Point mutations in a minibinder against a putative glutaredoxin family protein

The target was a putative glutaredoxin family protein from Gammaproteobacteria, with the sequence: MIRIYGIASCDTCRKARQWLTSAGIEHAWIDLRTDGITRERLEQWREVLGDAALINKRSKTWRDFDTKQRQATEADPLPVLVDHPTLIKRPILETPTTTLAGFSAARYEAALAGAD

The starting design was a 67-residue minibinder: PPPPESDYSEQDLRDELDEMADKMGFSDATIILIKARARRRAARRGVSLYDFLHDPDFEANVRALLQ

All structures and outcomes described here were computed, and none rests on a binding measurement.

The first variant carried D15->Q in helix 1 of the binder, where the aspartate only grazed target R90. Predicted affinity fell sharply relative to the starting design, which remained the reference, the design on which mutations were made and against which they were judged. No reliable binding pose emerged. The acid may have offered a useful attraction to the arginine even without close contact.

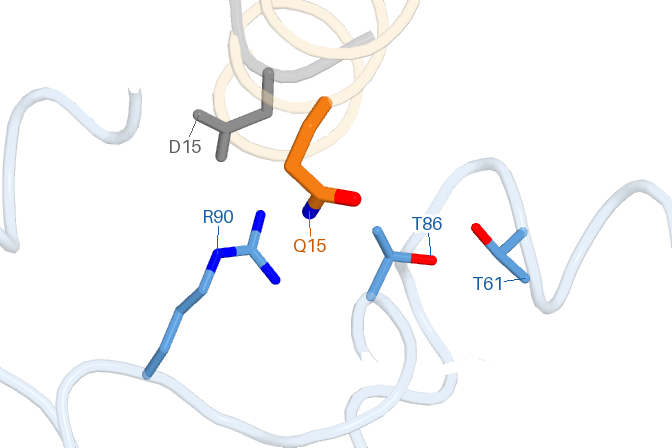
Binder mutation D15->Q near target T61, T86 and R90, with the old side chain in gray, the new one in orange and target residues in blue. The close-ups each come from a single predicted structure, whose polar contacts are dashed; the text goes by what most predictions agree on, which may be fewer bonds.

In the loop preceding helix 1, S9->T replaced a binder serine that lightly brushed target R58. This variant was predicted to bind better and became the reference. The threonine touched R58 just as lightly, so the contacts did not explain the gain, although a branched side chain may have steadied the loop.

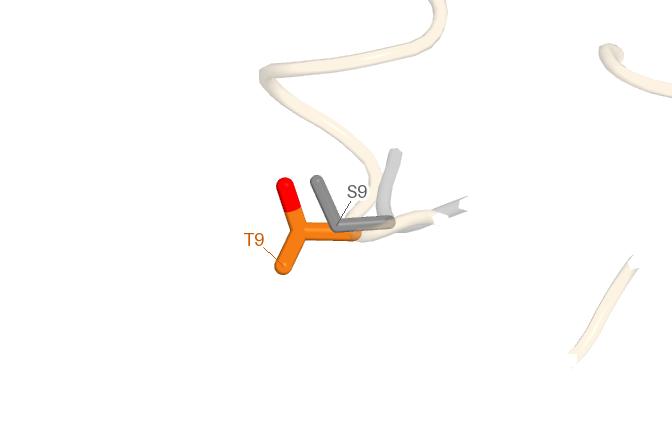
Binder mutation S9->T, with no target residue near enough to be drawn.

K23->E reversed the charge of a helix 1 lysine that formed a salt bridge with target D64. The variant ranked far worse, and the lysine was kept. The complex could not be modelled with confidence, plausibly because an attractive pair had been exchanged for two acids that repel one another.

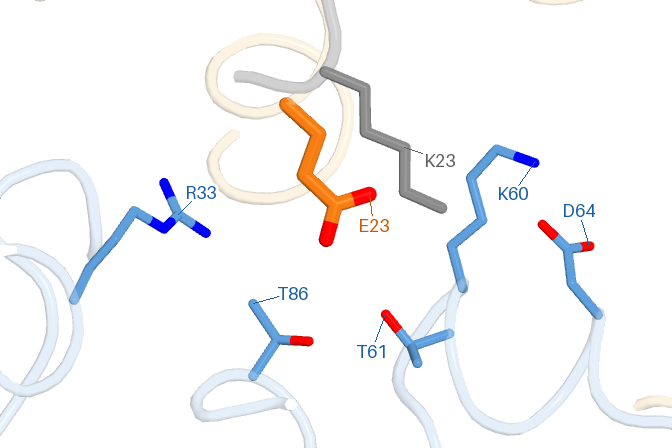
Binder mutation K23->E with target R33, K60, T61, D64 and T86.

The mutation E19->H altered a helix 1 glutamate that hydrogen-bonded to the backbone of target K60 and T61 and to the side chains of target T61 and T86, while resting against K60 and T86. The modelled interface deteriorated severely, and the reference was unchanged. No dependable pose was obtained. A carboxylate can accept several hydrogen bonds at once, an arrangement that a histidine ring probably could not reproduce.

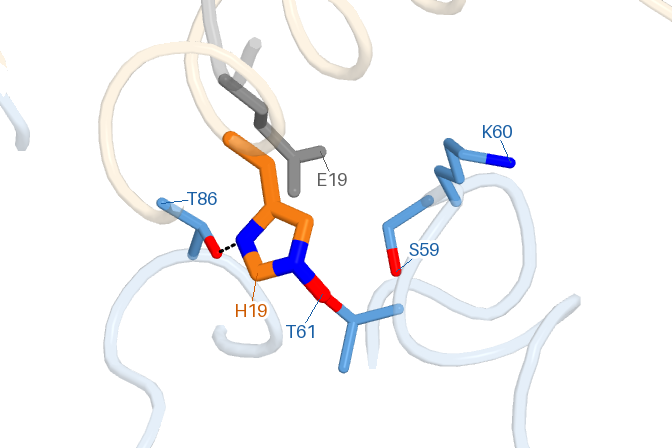
Binder mutation E19->H beside target S59, K60, T61 and T86.

One turn further along the helix, D22->R changed an aspartate that lay against target R33 and formed a salt bridge with it. The mutation was expected to reduce affinity greatly and was discarded. The placement of the binder became uncertain, and repulsion between the two arginines was the likeliest cause.

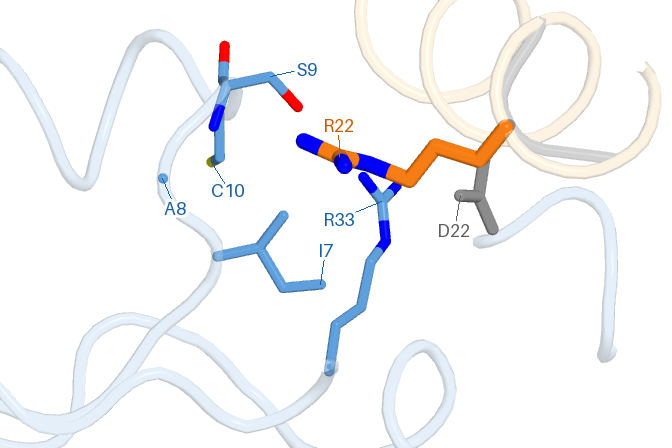
The D22->R variant laid onto the pose of the reference, with target I7, A8, S9, C10 and R33.

In helix 2 of the binder, K35->N replaced a lysine that donated a hydrogen bond to the backbone of target S9 and paired with the charge of target D11. Predicted affinity fell steeply, so the lysine stayed. The variant had no well-defined binding mode. Asparagine is short and neutral, and it presumably supplied neither the reach nor the charge that these interactions required.

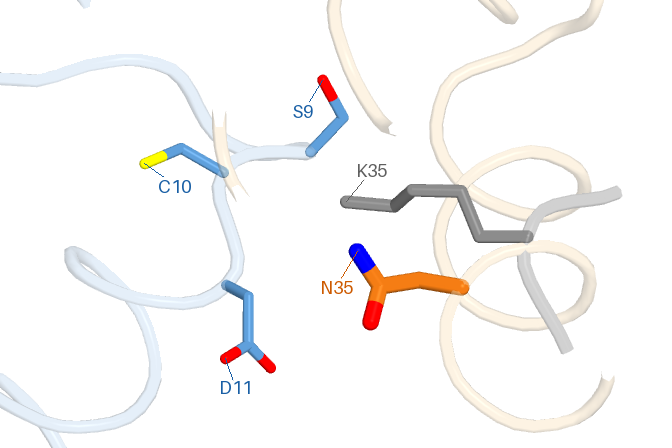
Binder mutation K35->N facing target S9, C10 and D11.

D18->L put a hydrophobic residue in place of the helix 1 aspartate that hydrogen-bonded to target S9 and made a salt bridge with target R33. This variant was predicted to bind far worse and was set aside. It yielded no trustworthy pose. Leucine branches much as aspartate does but can make neither polar interaction, which suggested that shape alone was insufficient here.

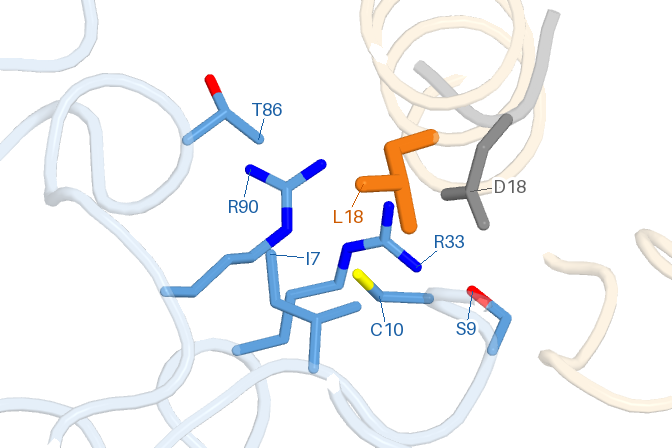
The D18->L variant superimposed on the reference pose, with target I7, S9, C10, R33, T86 and R90.

With K35->R, another basic residue took over from the binder lysine that engaged target D11 and the backbone of target S9. The variant ranked far worse than the reference and was dropped. No reliable complex was available to show why. Since the positive charge was preserved, the site appeared to depend on geometry too, perhaps admitting the compact amine of lysine more readily than a broad guanidinium group.

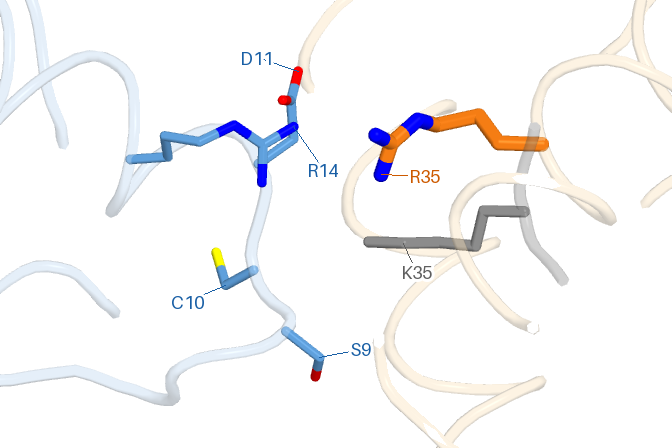
Binder mutation K35->R with target S9, C10, D11 and R14.

D22->E lengthened by one methylene group the binder acid that leaned on target R33 and paired with its charge. Predicted affinity was essentially unchanged, and the reference kept its aspartate. The glutamate still lay against R33 but no longer formed the salt bridge, implying that this particular ion pair contributed little.

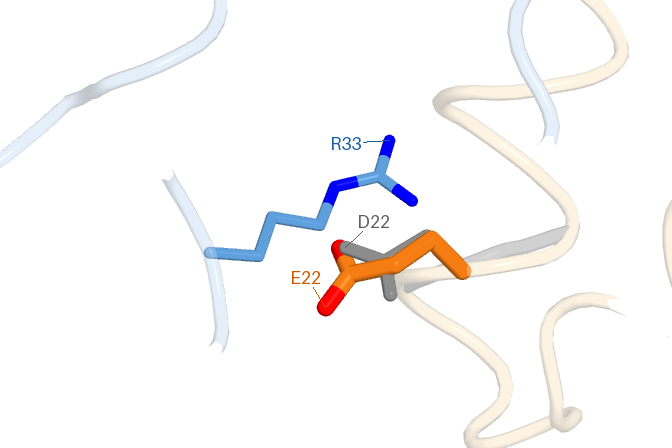
Binder mutation D22->E next to target R33.

The helix 2 mutation A42->L enlarged a residue that had no persistent contact with the target. The modelled interface improved, and this variant, carrying S9->T/A42->L, became the reference. The leucine made no lasting contact either, but elsewhere a close approach between two like charges, binder D15 and target D11, disappeared. The larger side chain may have adjusted the packing of the binder's helices and so relieved that repulsion indirectly.

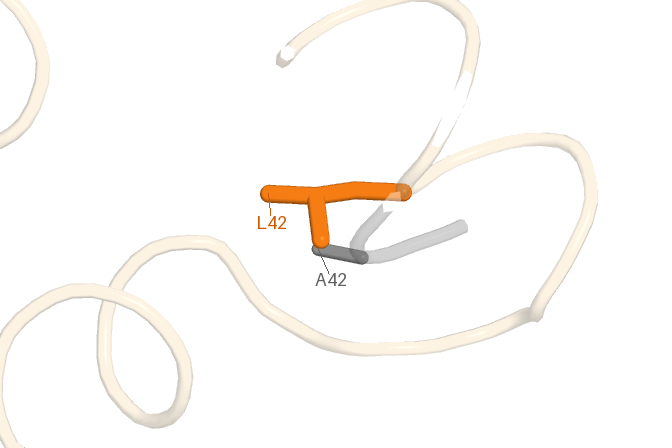
Binder mutation A42->L, with no target residue within drawing range.

Q11->D introduced an acid in place of the helix 1 glutamine that hydrogen-bonded to target D11. A large fall in predicted affinity followed, and the glutamine was retained. The new aspartate had no stable partner on the target, and binder D28 ceased to rest against target S9. A shorter, negative side chain was probably repelled by target D11, with effects that spread to helix 2.

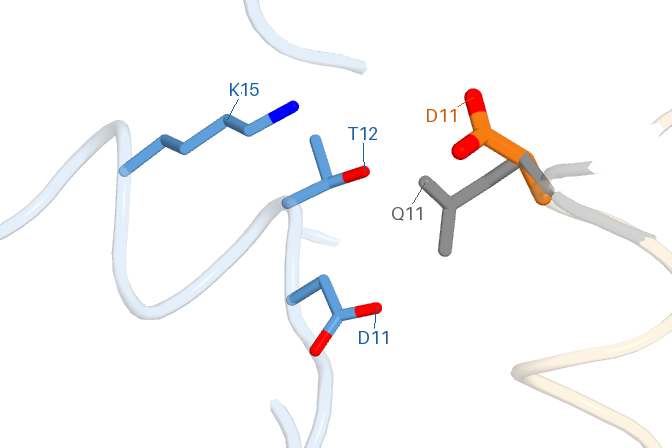
Binder mutation Q11->D near target D11, T12 and K15.

D18->K placed a long, basic side chain where the binder's aspartate had linked target S9 and R33. The variant ranked far worse and was not carried forward. It could not be placed on the target with any certainty. Lysine would be expected to repel R33, but because neutral leucine had also fared badly, loss of the carboxylate seemed the common explanation.

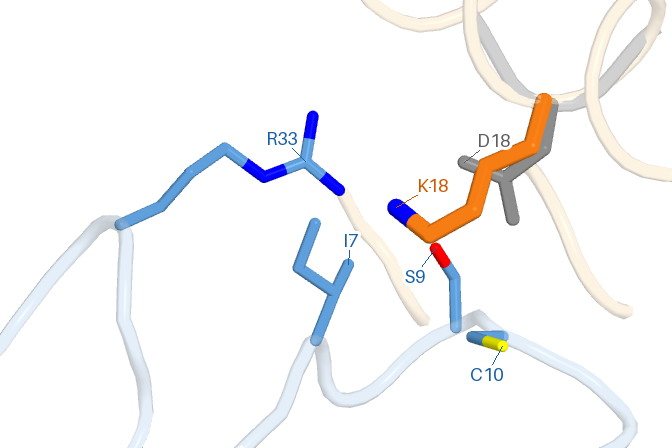
The D18->K variant overlaid on the reference pose, with target I7, S9, C10 and R33.

D22->Y substituted an aromatic residue for the binder aspartate that touched target R33 and formed an ion pair with it. Predicted affinity rose, and the reference now carried S9->T/A42->L/D22->Y. The tyrosine lay against R33 without a salt bridge. Its ring plausibly gave the arginine a broader surface and perhaps a cation–π interaction. This reading fitted the other variants at the position, in which glutamate gave up the salt bridge at no evident cost and a positive charge was poorly tolerated.

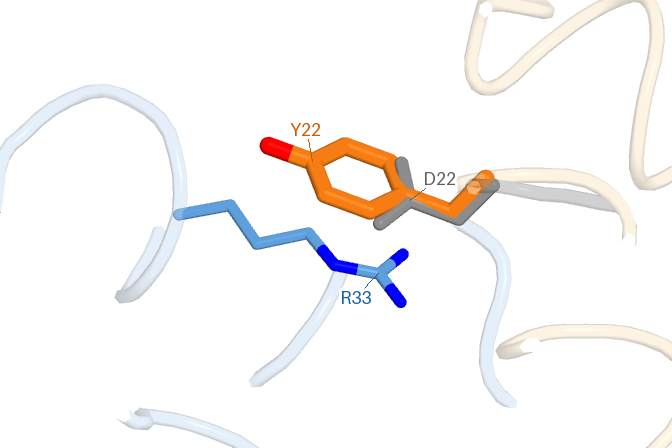
Binder mutation D22->Y next to target R33.

In helix 2, I32->Q exchanged an isoleucine nestled against target S9 and R14 for a polar residue. The variant was predicted to bind worse, leaving the reference as it was. Glutamine touched the same target residues, so the contacts alone did not account for the loss. A flexible amide may have fitted less snugly and been more costly to remove from water.

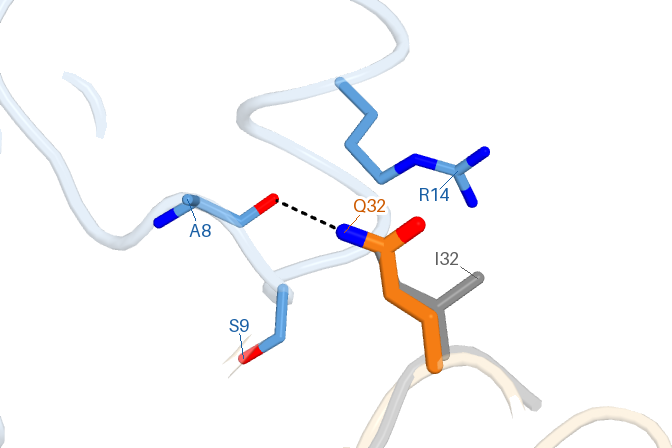
Binder mutation I32->Q with target A8, S9 and R14.

E19->L placed an aliphatic side chain where the binder's glutamate hydrogen-bonded to target K60, T61 and T86. The modelled interface deteriorated, and the mutation was not adopted. Leucine remained against K60 but lost the hydrogen bonds and the contact with T86. Nonpolar contact with the lysine apparently could not compensate for the polar network.

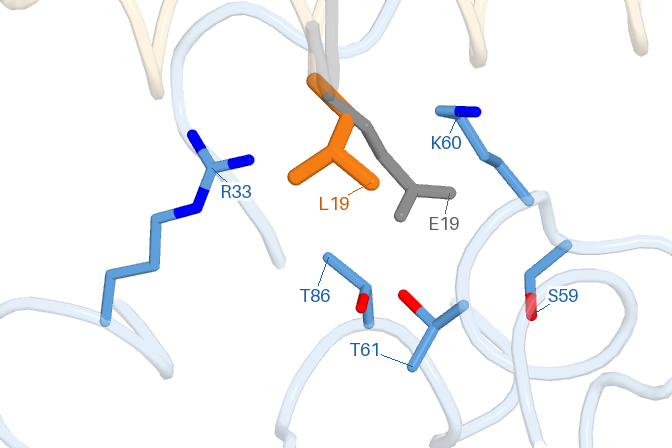
Binder mutation E19->L among target R33, S59, K60, T61 and T86.

The helix 1 mutation R14->K changed the binder arginine that formed a salt bridge with target D11. It was expected to reduce affinity, and the arginine stayed. The lysine scarcely reached D11, and binder Q11 also lost its hydrogen bond to that residue. The longer arginine probably both spanned the gap and helped to hold the target's aspartate where the glutamine could meet it.

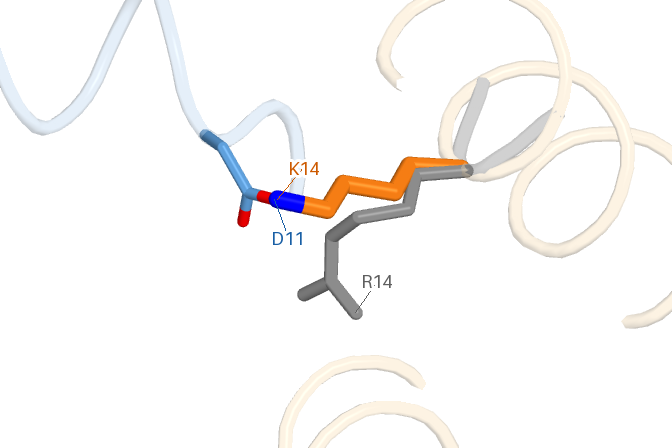
Binder mutation R14->K opposite target D11.

E19->Y brought a phenol ring to the site where the binder's glutamate bonded with the backbone of target K60 and T61 and the hydroxyls of target T61 and T86. The variant ranked worse and did not replace the reference. Tyrosine lay against K60 and T86 but made none of the hydrogen bonds, and a salt bridge that binder D15 had by then formed with target R90 was lost. Together with histidine and leucine, it indicated that bulk was no substitute for the carboxylate.

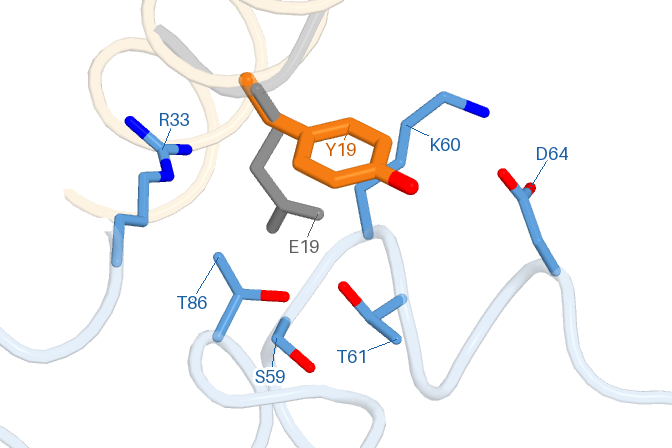
Binder mutation E19->Y with target R33, S59, K60, T61, D64 and T86.

K35->N was then made in the reference that contained L42 and Y22, replacing the lysine that still contacted target D11 and the backbone of target S9. Predicted affinity again fell sharply, and the lysine was kept. This time a pose could be examined. The asparagine made no sustained contact with the target, and the hydrogen bond from binder Q11 moved from target D11 to target T12. This supported the inference that asparagine lacked the necessary reach and charge.

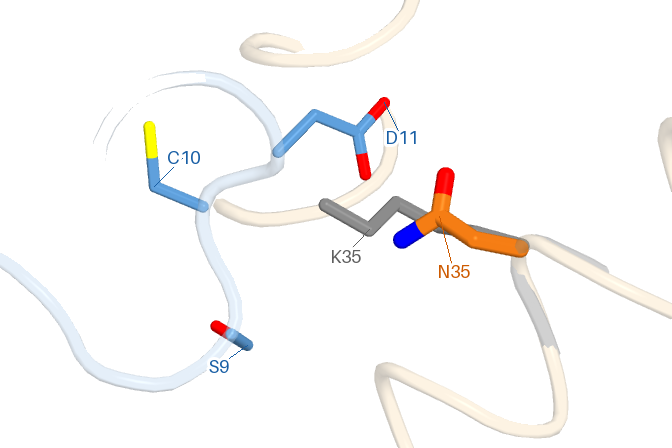
Binder mutation K35->N in the updated reference, with target S9, C10 and D11.

D15->W put a large aromatic side chain in place of the binder aspartate now paired with target R90. The variant was predicted to bind far worse, and the reference stood. Tryptophan pressed against target C10, N56 and R90, but the salt bridge was gone, and binder Q11 switched its hydrogen bond from target D11 to T12. Its bulk may have shifted the helix, although the similar result with glutamine pointed to the missing negative charge as the shared cause.

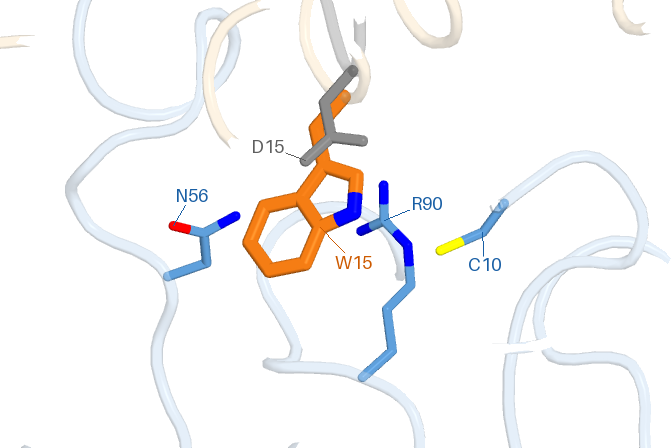
Binder mutation D15->W with target C10, N56 and R90.

The best design overall carried S9->T/D22->Y/A42->L. It ranked far better than the starting design, and its interface was predicted with confidence. Its sequence was: PPPPESDYTEQDLRDELDEMAYKMGFSDATIILIKARARRRLARRGVSLYDFLHDPDFEANVRALLQ

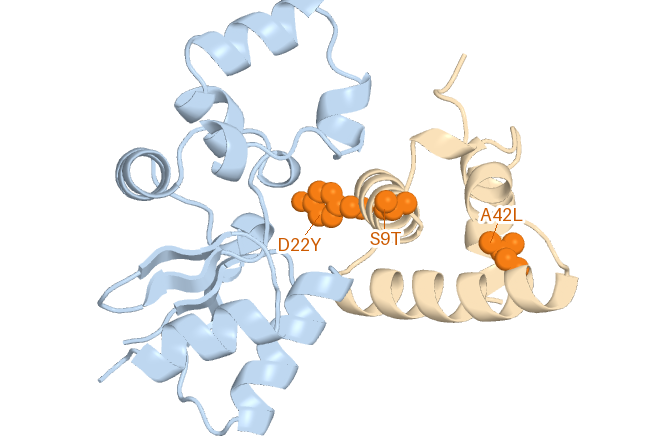
The whole final complex, with the target in pale blue, the binder in pale orange and the side chains introduced by S9->T/D22->Y/A42->L as orange spheres.

Taken together, the predictions favored a binder whose polar side chains matched the target in both charge and reach. Helix 1 did best with aspartate at position 15 for target R90, aspartate at 18 for target S9 and R33, glutamate at 19 for the hydrogen-bond donors of target K60, T61 and T86, and lysine at 23 for target D64. Target D11 was best served by binder Q11, R14 and K35 together. The predictions also preferred an aromatic ring at binder position 22, against target R33, and a hydrophobic residue at 32, against target S9 and R14. Threonine at binder position 9 and leucine at 42 helped with little or no direct contact.

The changes predicted to be harmful included placing like charges opposite target D11, R33 or D64, shortening and neutralizing binder K35, and giving up the acids at binder positions 15, 18 and 19, even for larger side chains. Exchanging lysine and arginine at binder position 14 or 35 also lowered predicted affinity, so keeping the charge was not enough around target D11.